# Single edits to a nanobody against a DUF3718 domain-containing protein

The target was a DUF3718 domain-containing protein.

Target sequence: MNTLKATFCTTMVLGATLLIAKPALATQFIAADSSPGTQACMAVAANKSYSLRKALRDLNISKAVMSKKLHCNNLSMGDFVSLYNLDKSANYLNIDTSTRTSIKDLAKSYNPEKVIITGPK

Starting nanobody, numbered sequentially and not by an antibody scheme: QLQLVESGGGLVQAGGSLRLSCTASGRPALMGWFRQGPGKEREFVALIIIGPGRTYYADSVKGRFTISRDNAKNTLYLQMNSLKSEDTAVYYCAAARSLSAGDGGRDYWGKGTRVTVSS

In silico complex, binder last:
């Protein structure tokens, strides 16, 4: 005889979002050369306050010179830290990386696996 | 201060091609193309990040449109192939001076160039 007392628990999980974020690996930064400018840029790319303080000391440059005059891959420091989401370096250098426009928001998805770093000579 | 001047719009038959140009008076960090069709909201078309040269396209134009830049001429291009009536719009060049908030967070826009695709 049919069981019209049907199981009501045929729940297809309809709201399960398959948000399988691939593990986001940190970008690998590779020095193009051993010049002091490239060393400074690599310290910024390390995204650690300690690395920046050490680089300022070792290269005998000021925080202001690093934040305002150093270019990495022909990018201003503000653009460099914003492009690669180097938030700790940005905070140390007093650079606001927040976006305010739809154009800048479109660029935020840039996350390369490897980047060659070239500083000024 | 960043000034953008577009050119290259016009009337073209469906299936045809056009190339749009945008000359910038400075060196922006981002440049791109947006469009606004009749009775529609402005929509993204293509973007280039100037430093690494990375490009992005709206799905509706992928494979048909190519964004590129001539760094020596400070000029952005949009090559538009296999044009459809749906591509009829005013096309705007857009740029940001910087990727950070330190430039005042401003986008810069050209006045637009009209593209009409006749069926």
């Amino acid at each position: 005889m049919n069981t019209l007392k049907a199981t009501f628990c045929t729940t297809m999980v309809l709201g399960a979002t398959l948000l399988i974020a691939k593990p986001a690996l940190a970008t690998q930064f590779i020095a193009a050369d051993s010049s002091p400018g490239t060393q400074a840029c690599m310290a910024v790319a390390a995204n650690k306050s300690y690395s920046l303080r050490k680089a300022l000391r070792d290269l005998n440059i000021s925080k202001a010179v690093m934040s305002k005059k150093l270019h990495c891959n022909n990018l201003s420091m503000g653009d460099f830290v914003s492009l690669y989401n180097l938030d700790k370096s940005a905070n140390y250098l007093n650079i606001d990386t927040s976006t305010r426009t739809s154009i800048k928001d479109l660029a935020k998805s840039y996350n390369p696996e490897k980047v060659i770093i070239t500083g000024p000579k | 201060q960043l000034q953008l001047v577009e050119s290259g719009g016009g009337l073209v038959q469906a299936g045809g091609s056009l190339r749009l140009s945008c000359t910038a008076s400075g060196r922006p960090a981002l440049m791109g193309w947006f469009r606004q069709g009749p009775g529609k909201e402005r929509e993204f078309v293509a973007l280039i990040i100037i430093g690494p040269g990375r490009t992005y396209y709206a799905d509706s134009v992928k494979g048909r449109f190519t964004i590129s830049r001539d760094n020596a001429k400070n000029t952005l291009y949009l090559q538009m192939n296999s044009l459809k009536s749906e591509d009829t719009a005013v096309y705007y060049c857009a740029a940001a001076r910087s990727l950070s908030a330190g430039d005042g967070g401003r986008d810069y826009w050209g006045k637009g160039t009209r593209v009409t695709v006749s069926s």

Every structure and binding outcome described here was computed, and none was measured.

## Trial 1: L99S

I'd call L99S a predicted loser for binding the target. Binder L99 had packed against D79 and L83 in a target helix and hydrogen-bonded to D79 through its backbone. With serine, the nanobody could not be placed confidently. Serine has the same backbone groups, so the missing hydrophobic side chain was the likelier cause. The starting design remained the running best.

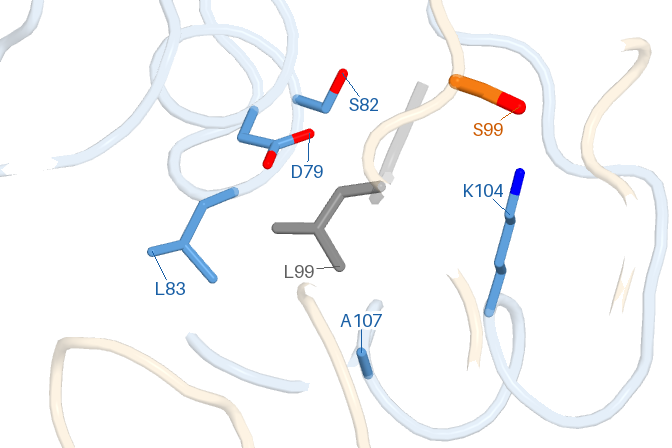
L99S laid onto the earlier design's pose, with the old side chain gray, the new one orange, and target D79, S82, L83, K104 and A107 blue. Throughout, dashed lines are the polar contacts of just the one model drawn; the text goes by what most predictions agree on, which may be fewer bonds.

## Trial 2: D103R

The predicted binding call for D103R was a loss. Binder D103 had formed a salt bridge with target K104, and the arginine variant had no reliable pose. Reversing the charge probably turned attraction to the lysine into repulsion. D103 was retained.

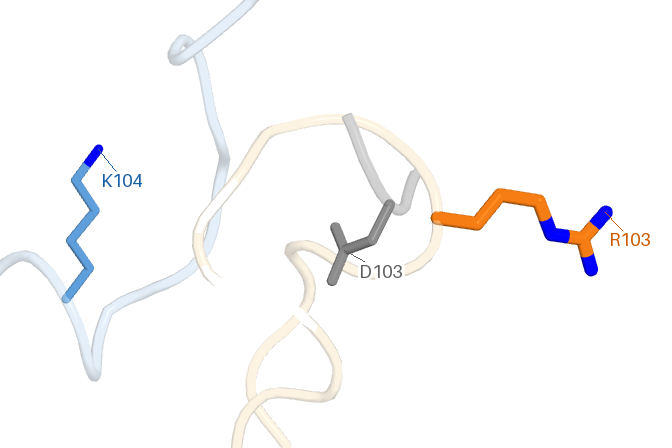
D103R with target K104.

## Trial 3: A94V

The predicted affinity conferred by A94V roughly equaled that of the running best. Binder A94 had only grazed target I103, whereas the larger valine packed against it. The added hydrophobic contact brought no evident benefit, and the edit was not kept.

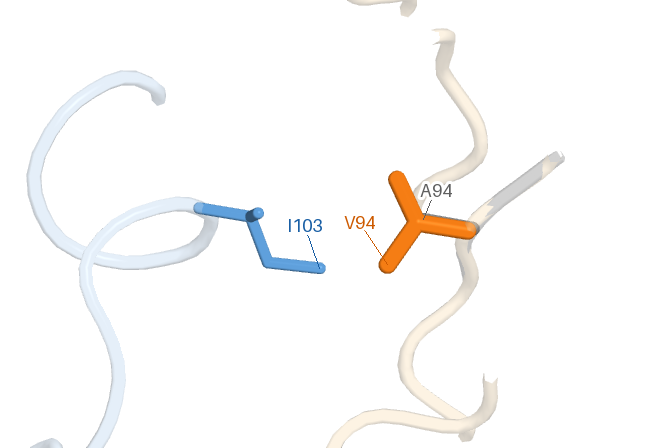
A94V with target I103.

## Trial 4: R54L

Relative to the running best, R54L improved predicted binding. Binder R54 had rested against target Y110, while leucine lightly touched target L83 and Y84. Nearby, binder L47 gained target A107, binder P52 moved from target L83 to L75, and binder I49 lost target A107 and Y110.

An uncharged side chain may have suited this largely hydrophobic patch better, although such mixed changes gave no clear explanation. R54L was carried forward.

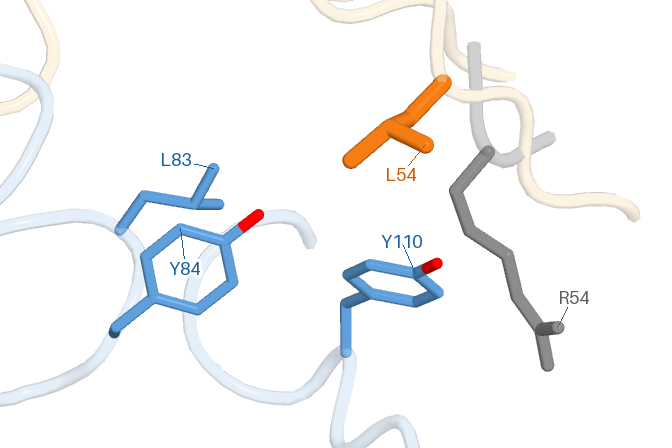
R54L with target L83, Y84 and Y110.

## Trial 5: D107V

I'd call D107V a loser for modelled binding. Binder D107 had hydrogen-bonded to target T101 and packed against T101 and I103. Valine preserved the packing, but its side chain could not form the bond, and binder A96 also lost contact with target K104. The polar interaction appeared to matter more than added hydrophobicity, and D107 stayed.

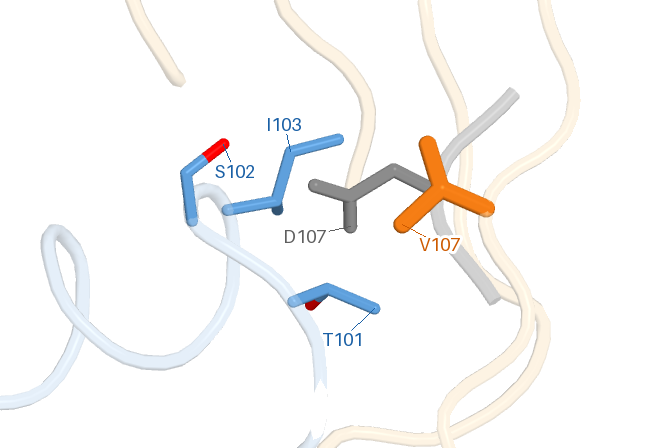
D107V with target T101, S102 and I103.

## Trial 6: L47Y

The computed binding call for L47Y was essentially no change. Like leucine, tyrosine at binder position 47 lay against target L106 and A107. It added a hydrogen bond to the backbone of L106, and binder S100 gained contact with target G78. These gains may only have offset the cost of fitting a larger ring. The running best kept L47.

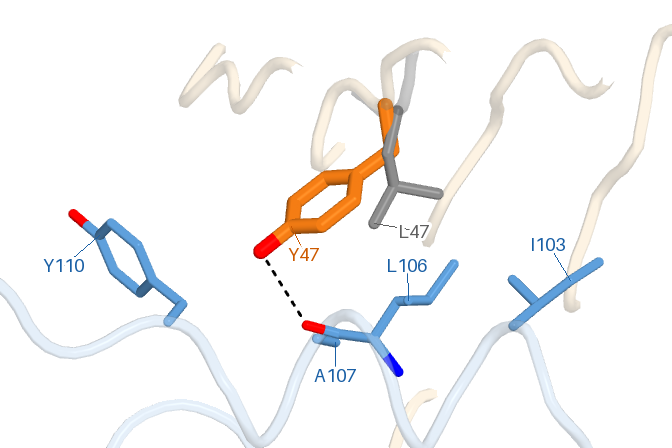
L47Y with target I103, L106, A107 and Y110.

## Trial 7: S100H

The affinity expected from S100H was about level with that of the running best. Histidine preserved the backbone hydrogen bond between binder S100 and target K104, while adding packing against target G78 and a hydrogen bond to target D79. Polar groups give up bonds to water when they pair, which may explain the lack of benefit. The edit was set aside.

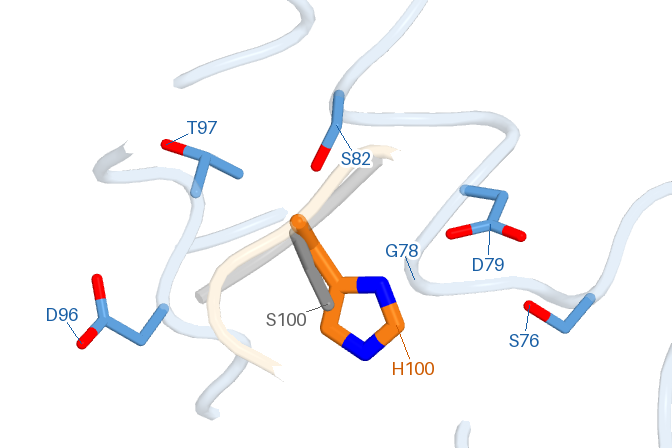
S100H with target G78, D79, S82 and D96 among the surrounding residues.

## Trial 8: G104W

G104W sharply reduced predicted binding relative to the running best. Binder G104 had made only glancing contact with target R100, and no dependable pose emerged with tryptophan. The large ring may have found no room, or the binder loop may have needed a backbone shape that glycine adopts easily. Sparse contact thus did not mean that the position was free to change. G104 was retained.

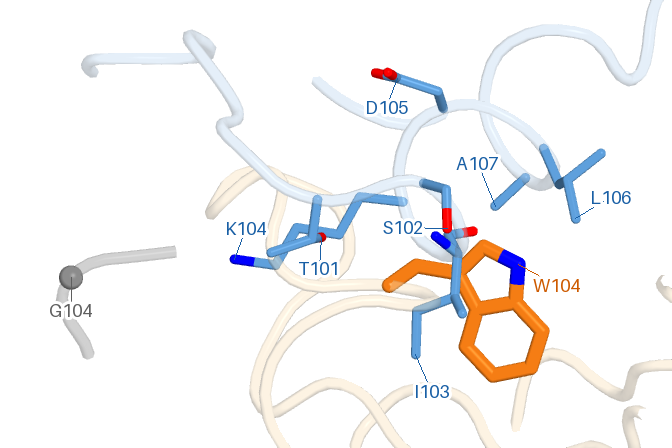
G104W laid onto the earlier design's pose, with target residues T101 through A107.

## Trial 9: D107G

I'd call D107G a loser in predicted binding. Glycine gave up binder D107's hydrogen bond to target T101 and its packing against target I103, leaving only a faint touch on T101. Valine had kept the packing and also fared worse, so both results pointed to the carboxylate as the useful feature. D107 again stayed.

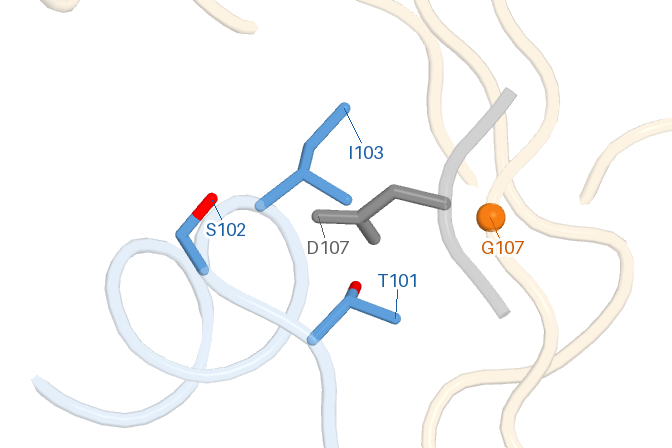
D107G with target T101, S102 and I103.

## Trial 10: S100Y

For S100Y, the predicted binding call was no appreciable change. Tyrosine kept the backbone hydrogen bond to target K104 and spread across target G78, D79 and I95. Binder D107 gained a hydrogen bond to the backbone of target I103, while binder S98 lost its backbone bond to target K104.

Serine, histidine and tyrosine had performed alike, suggesting that side-chain identity mattered little here. S100 remained.

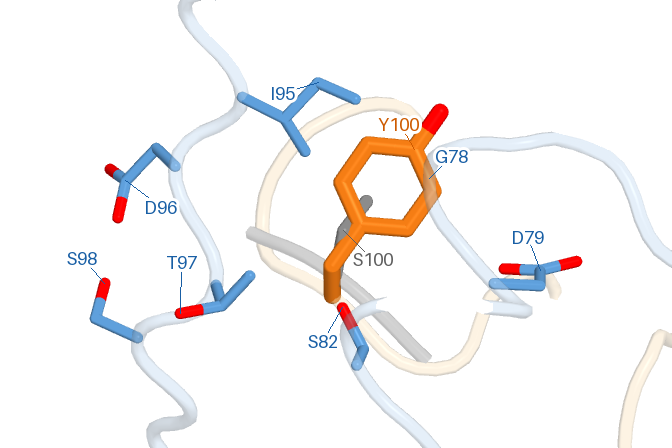
S100Y with target G78, D79, S82 and I95 through S98.

## Trial 11: G102R

The modelled affinity conferred by G102R exceeded that of the running best. Binder G102 had brushed target K104, and arginine made no persistent target contact, so its own contacts did not explain the gain. Binder D107, however, acquired hydrogen bonds to target S102 and the backbone of target I103. Replacing a flexible glycine may have helped indirectly by settling the loop. G102R joined R54L in the running best.

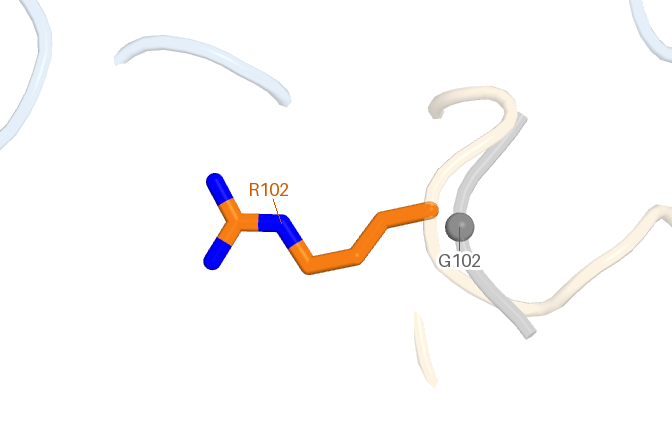
G102R, with no target residue close enough to be drawn.

## Trial 12: L47F

What L47F did to predicted binding was reduce it. Binder L47 had packed against target L106 and A107, whereas phenylalanine lay against A107 and Y110. A new backbone hydrogen bond from binder L99 to target S82 and packing of binder D107 against target S102 did not compensate.

The similarly sized tyrosine had held on to target L106 and been tolerated in an earlier design, so losing L106 seemed a better explanation than bulk alone. L47 was kept.

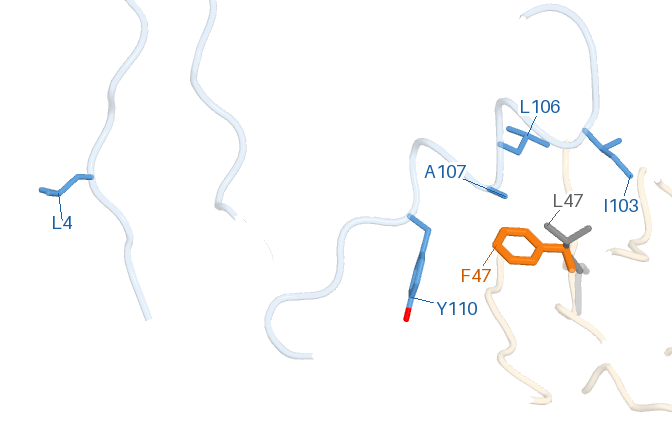
L47F with target L4, I103, L106, A107 and Y110.

## Trial 13: L30A

I'd call L30A a predicted winner for binding the target. Binder L30 had packed against target I103, which alanine scarcely reached. In exchange, binder L47 met I103, binder Y56 met target A107, and binder L99 gained a backbone hydrogen bond to target S82. Binder A94 and A96 lost their packing against target I103 and K104, respectively, and binder D107 lost its bond to target S102.

The smaller side chain may have let the target helix sit more favorably against the nanobody. L30A was carried forward.

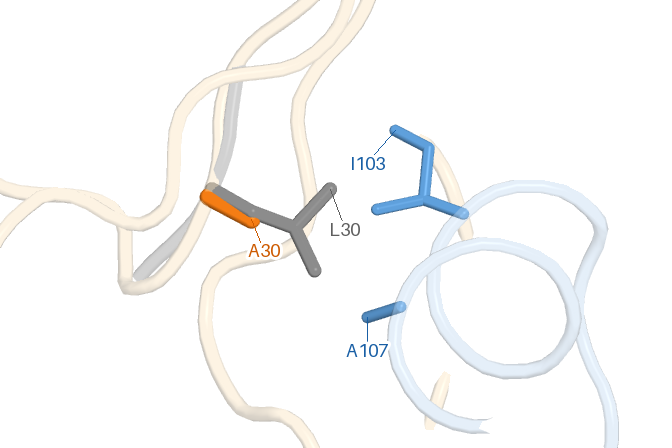
L30A with target I103 and A107.

## Trial 14: L99N

The computed binding call for L99N was a large loss. In the running best, binder L99 made backbone hydrogen bonds to target D79 and S82 and packed against D79 and L83. The asparagine variant could not be positioned with confidence. Asparagine is close to leucine in size but polar, which suggested that the site needed hydrophobic character. The edit was rejected.

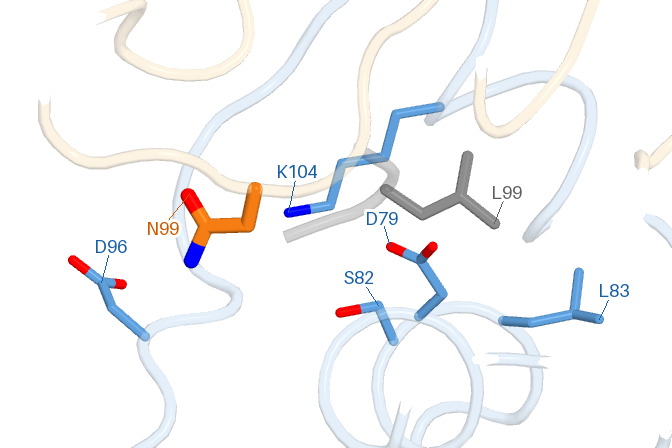
L99N laid onto the earlier design's pose, with target D79, S82, L83, D96 and K104.

## Trial 15: L99E

The predicted affinity with L99E trailed far behind that of the running best, and again no trustworthy pose emerged. In the earlier pose, glutamate would have replaced leucine's hydrophobic packing with a negative charge near target D79. Repulsion may have contributed, but neutral serine and asparagine had also lost ground, making the missing nonpolar side chain the likely common cause. L99 stayed.

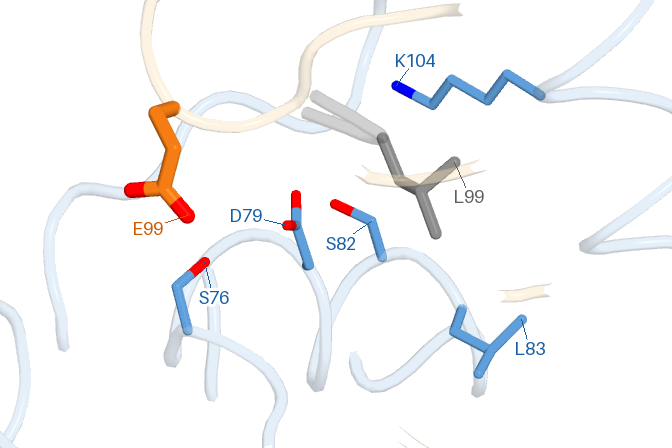
L99E laid onto the earlier design's pose, with target S76, D79, S82, L83 and K104.

## Trial 16: A101D

Compared with the running best, A101D improved modelled binding. Binder A101 had formed a backbone-to-backbone hydrogen bond with target D96 and packed against target D96 and T99. Aspartate kept these contacts and added packing against target T97, hydrogen bonds to the backbone of target S98 and T99 and to the T99 side chain, and a salt bridge to target K104.

Backbone amides, a hydroxyl and a lysine are good partners for a carboxylate, and they apparently outweighed the like charge of nearby target D96. A101D entered the running best.

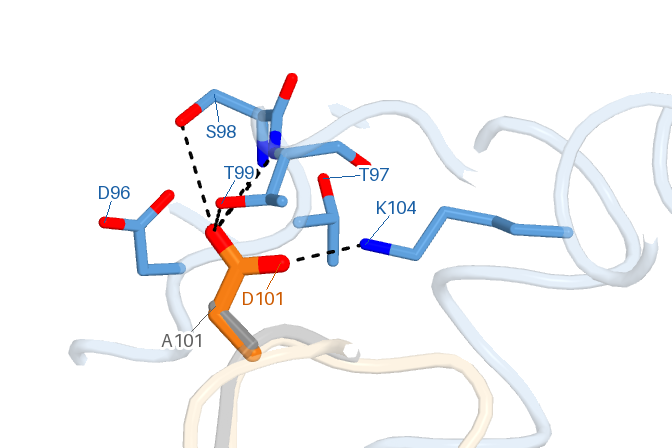
A101D with target D96, T97, S98, T99 and K104.

## Trial 17: D101H

I'd call D101H a predicted loser for binding. Histidine retained the backbone bond and packing with target D96, along with a hydrogen bond to target T99. It lost the packing against target T97, the bonds to the backbone of target S98 and T99, and the salt bridge to target K104. Relieving the charge conflict with D96 seemingly did not repay those losses, and binder D101 was retained.

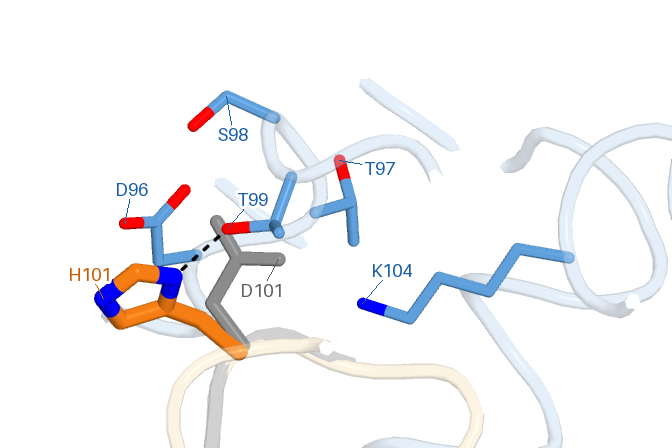
D101H with target D96, T97, S98, T99 and K104.

## The L30A/R54L/A101D/G102R design

The best design of the series carried L30A/R54L/A101D/G102R. Its predicted binding was far better than that of the starting nanobody, and its interface was modelled with confidence.

Final sequence: QLQLVESGGGLVQAGGSLRLSCTASGRPAAMGWFRQGPGKEREFVALIIIGPGLTYYADSVKGRFTISRDNAKNTLYLQMNSLKSEDTAVYYCAAARSLSDRDGGRDYWGKGTRVTVSS

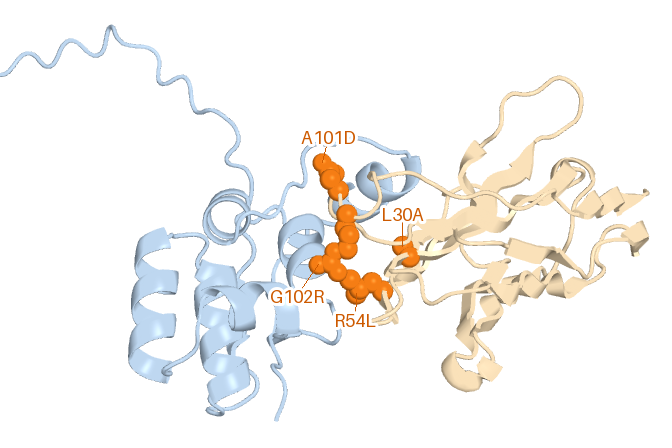
The whole final complex, with the target pale blue, the binder pale orange, and the side chains that differ from the start as orange spheres.

## What the predictions favored against this target

The predictions favored a hydrophobic and aromatic binder face against the target's S102 to Y110 stretch. In the final model, binder F34, F44, L47, I49, L54, Y56 and A96 supplied it, though only positions 47 and 54 among these were varied. Position 47 did best with a side chain that kept contact with target L106, either leucine or tyrosine. Leucine was preferred to arginine at binder position 54, and the small alanine to leucine at position 30.

In the binder's long loop, the predictions favored leucine at 99 beside the target helix bearing D79, aspartate at 101 to engage the target's D96 to T99 loop and K104, and aspartate at 107 to hydrogen-bond with target T101. Arginine was preferred to glycine at binder position 102, probably for an indirect reason. Larger side chains at binder positions 94 and 100 added contacts without improving predicted binding.

The binder changes to avoid, by these predictions, were a polar or charged residue at 99, tryptophan in place of G104, charge reversal at D103, phenylalanine at 47, and removal of the carboxylate at 101 or 107.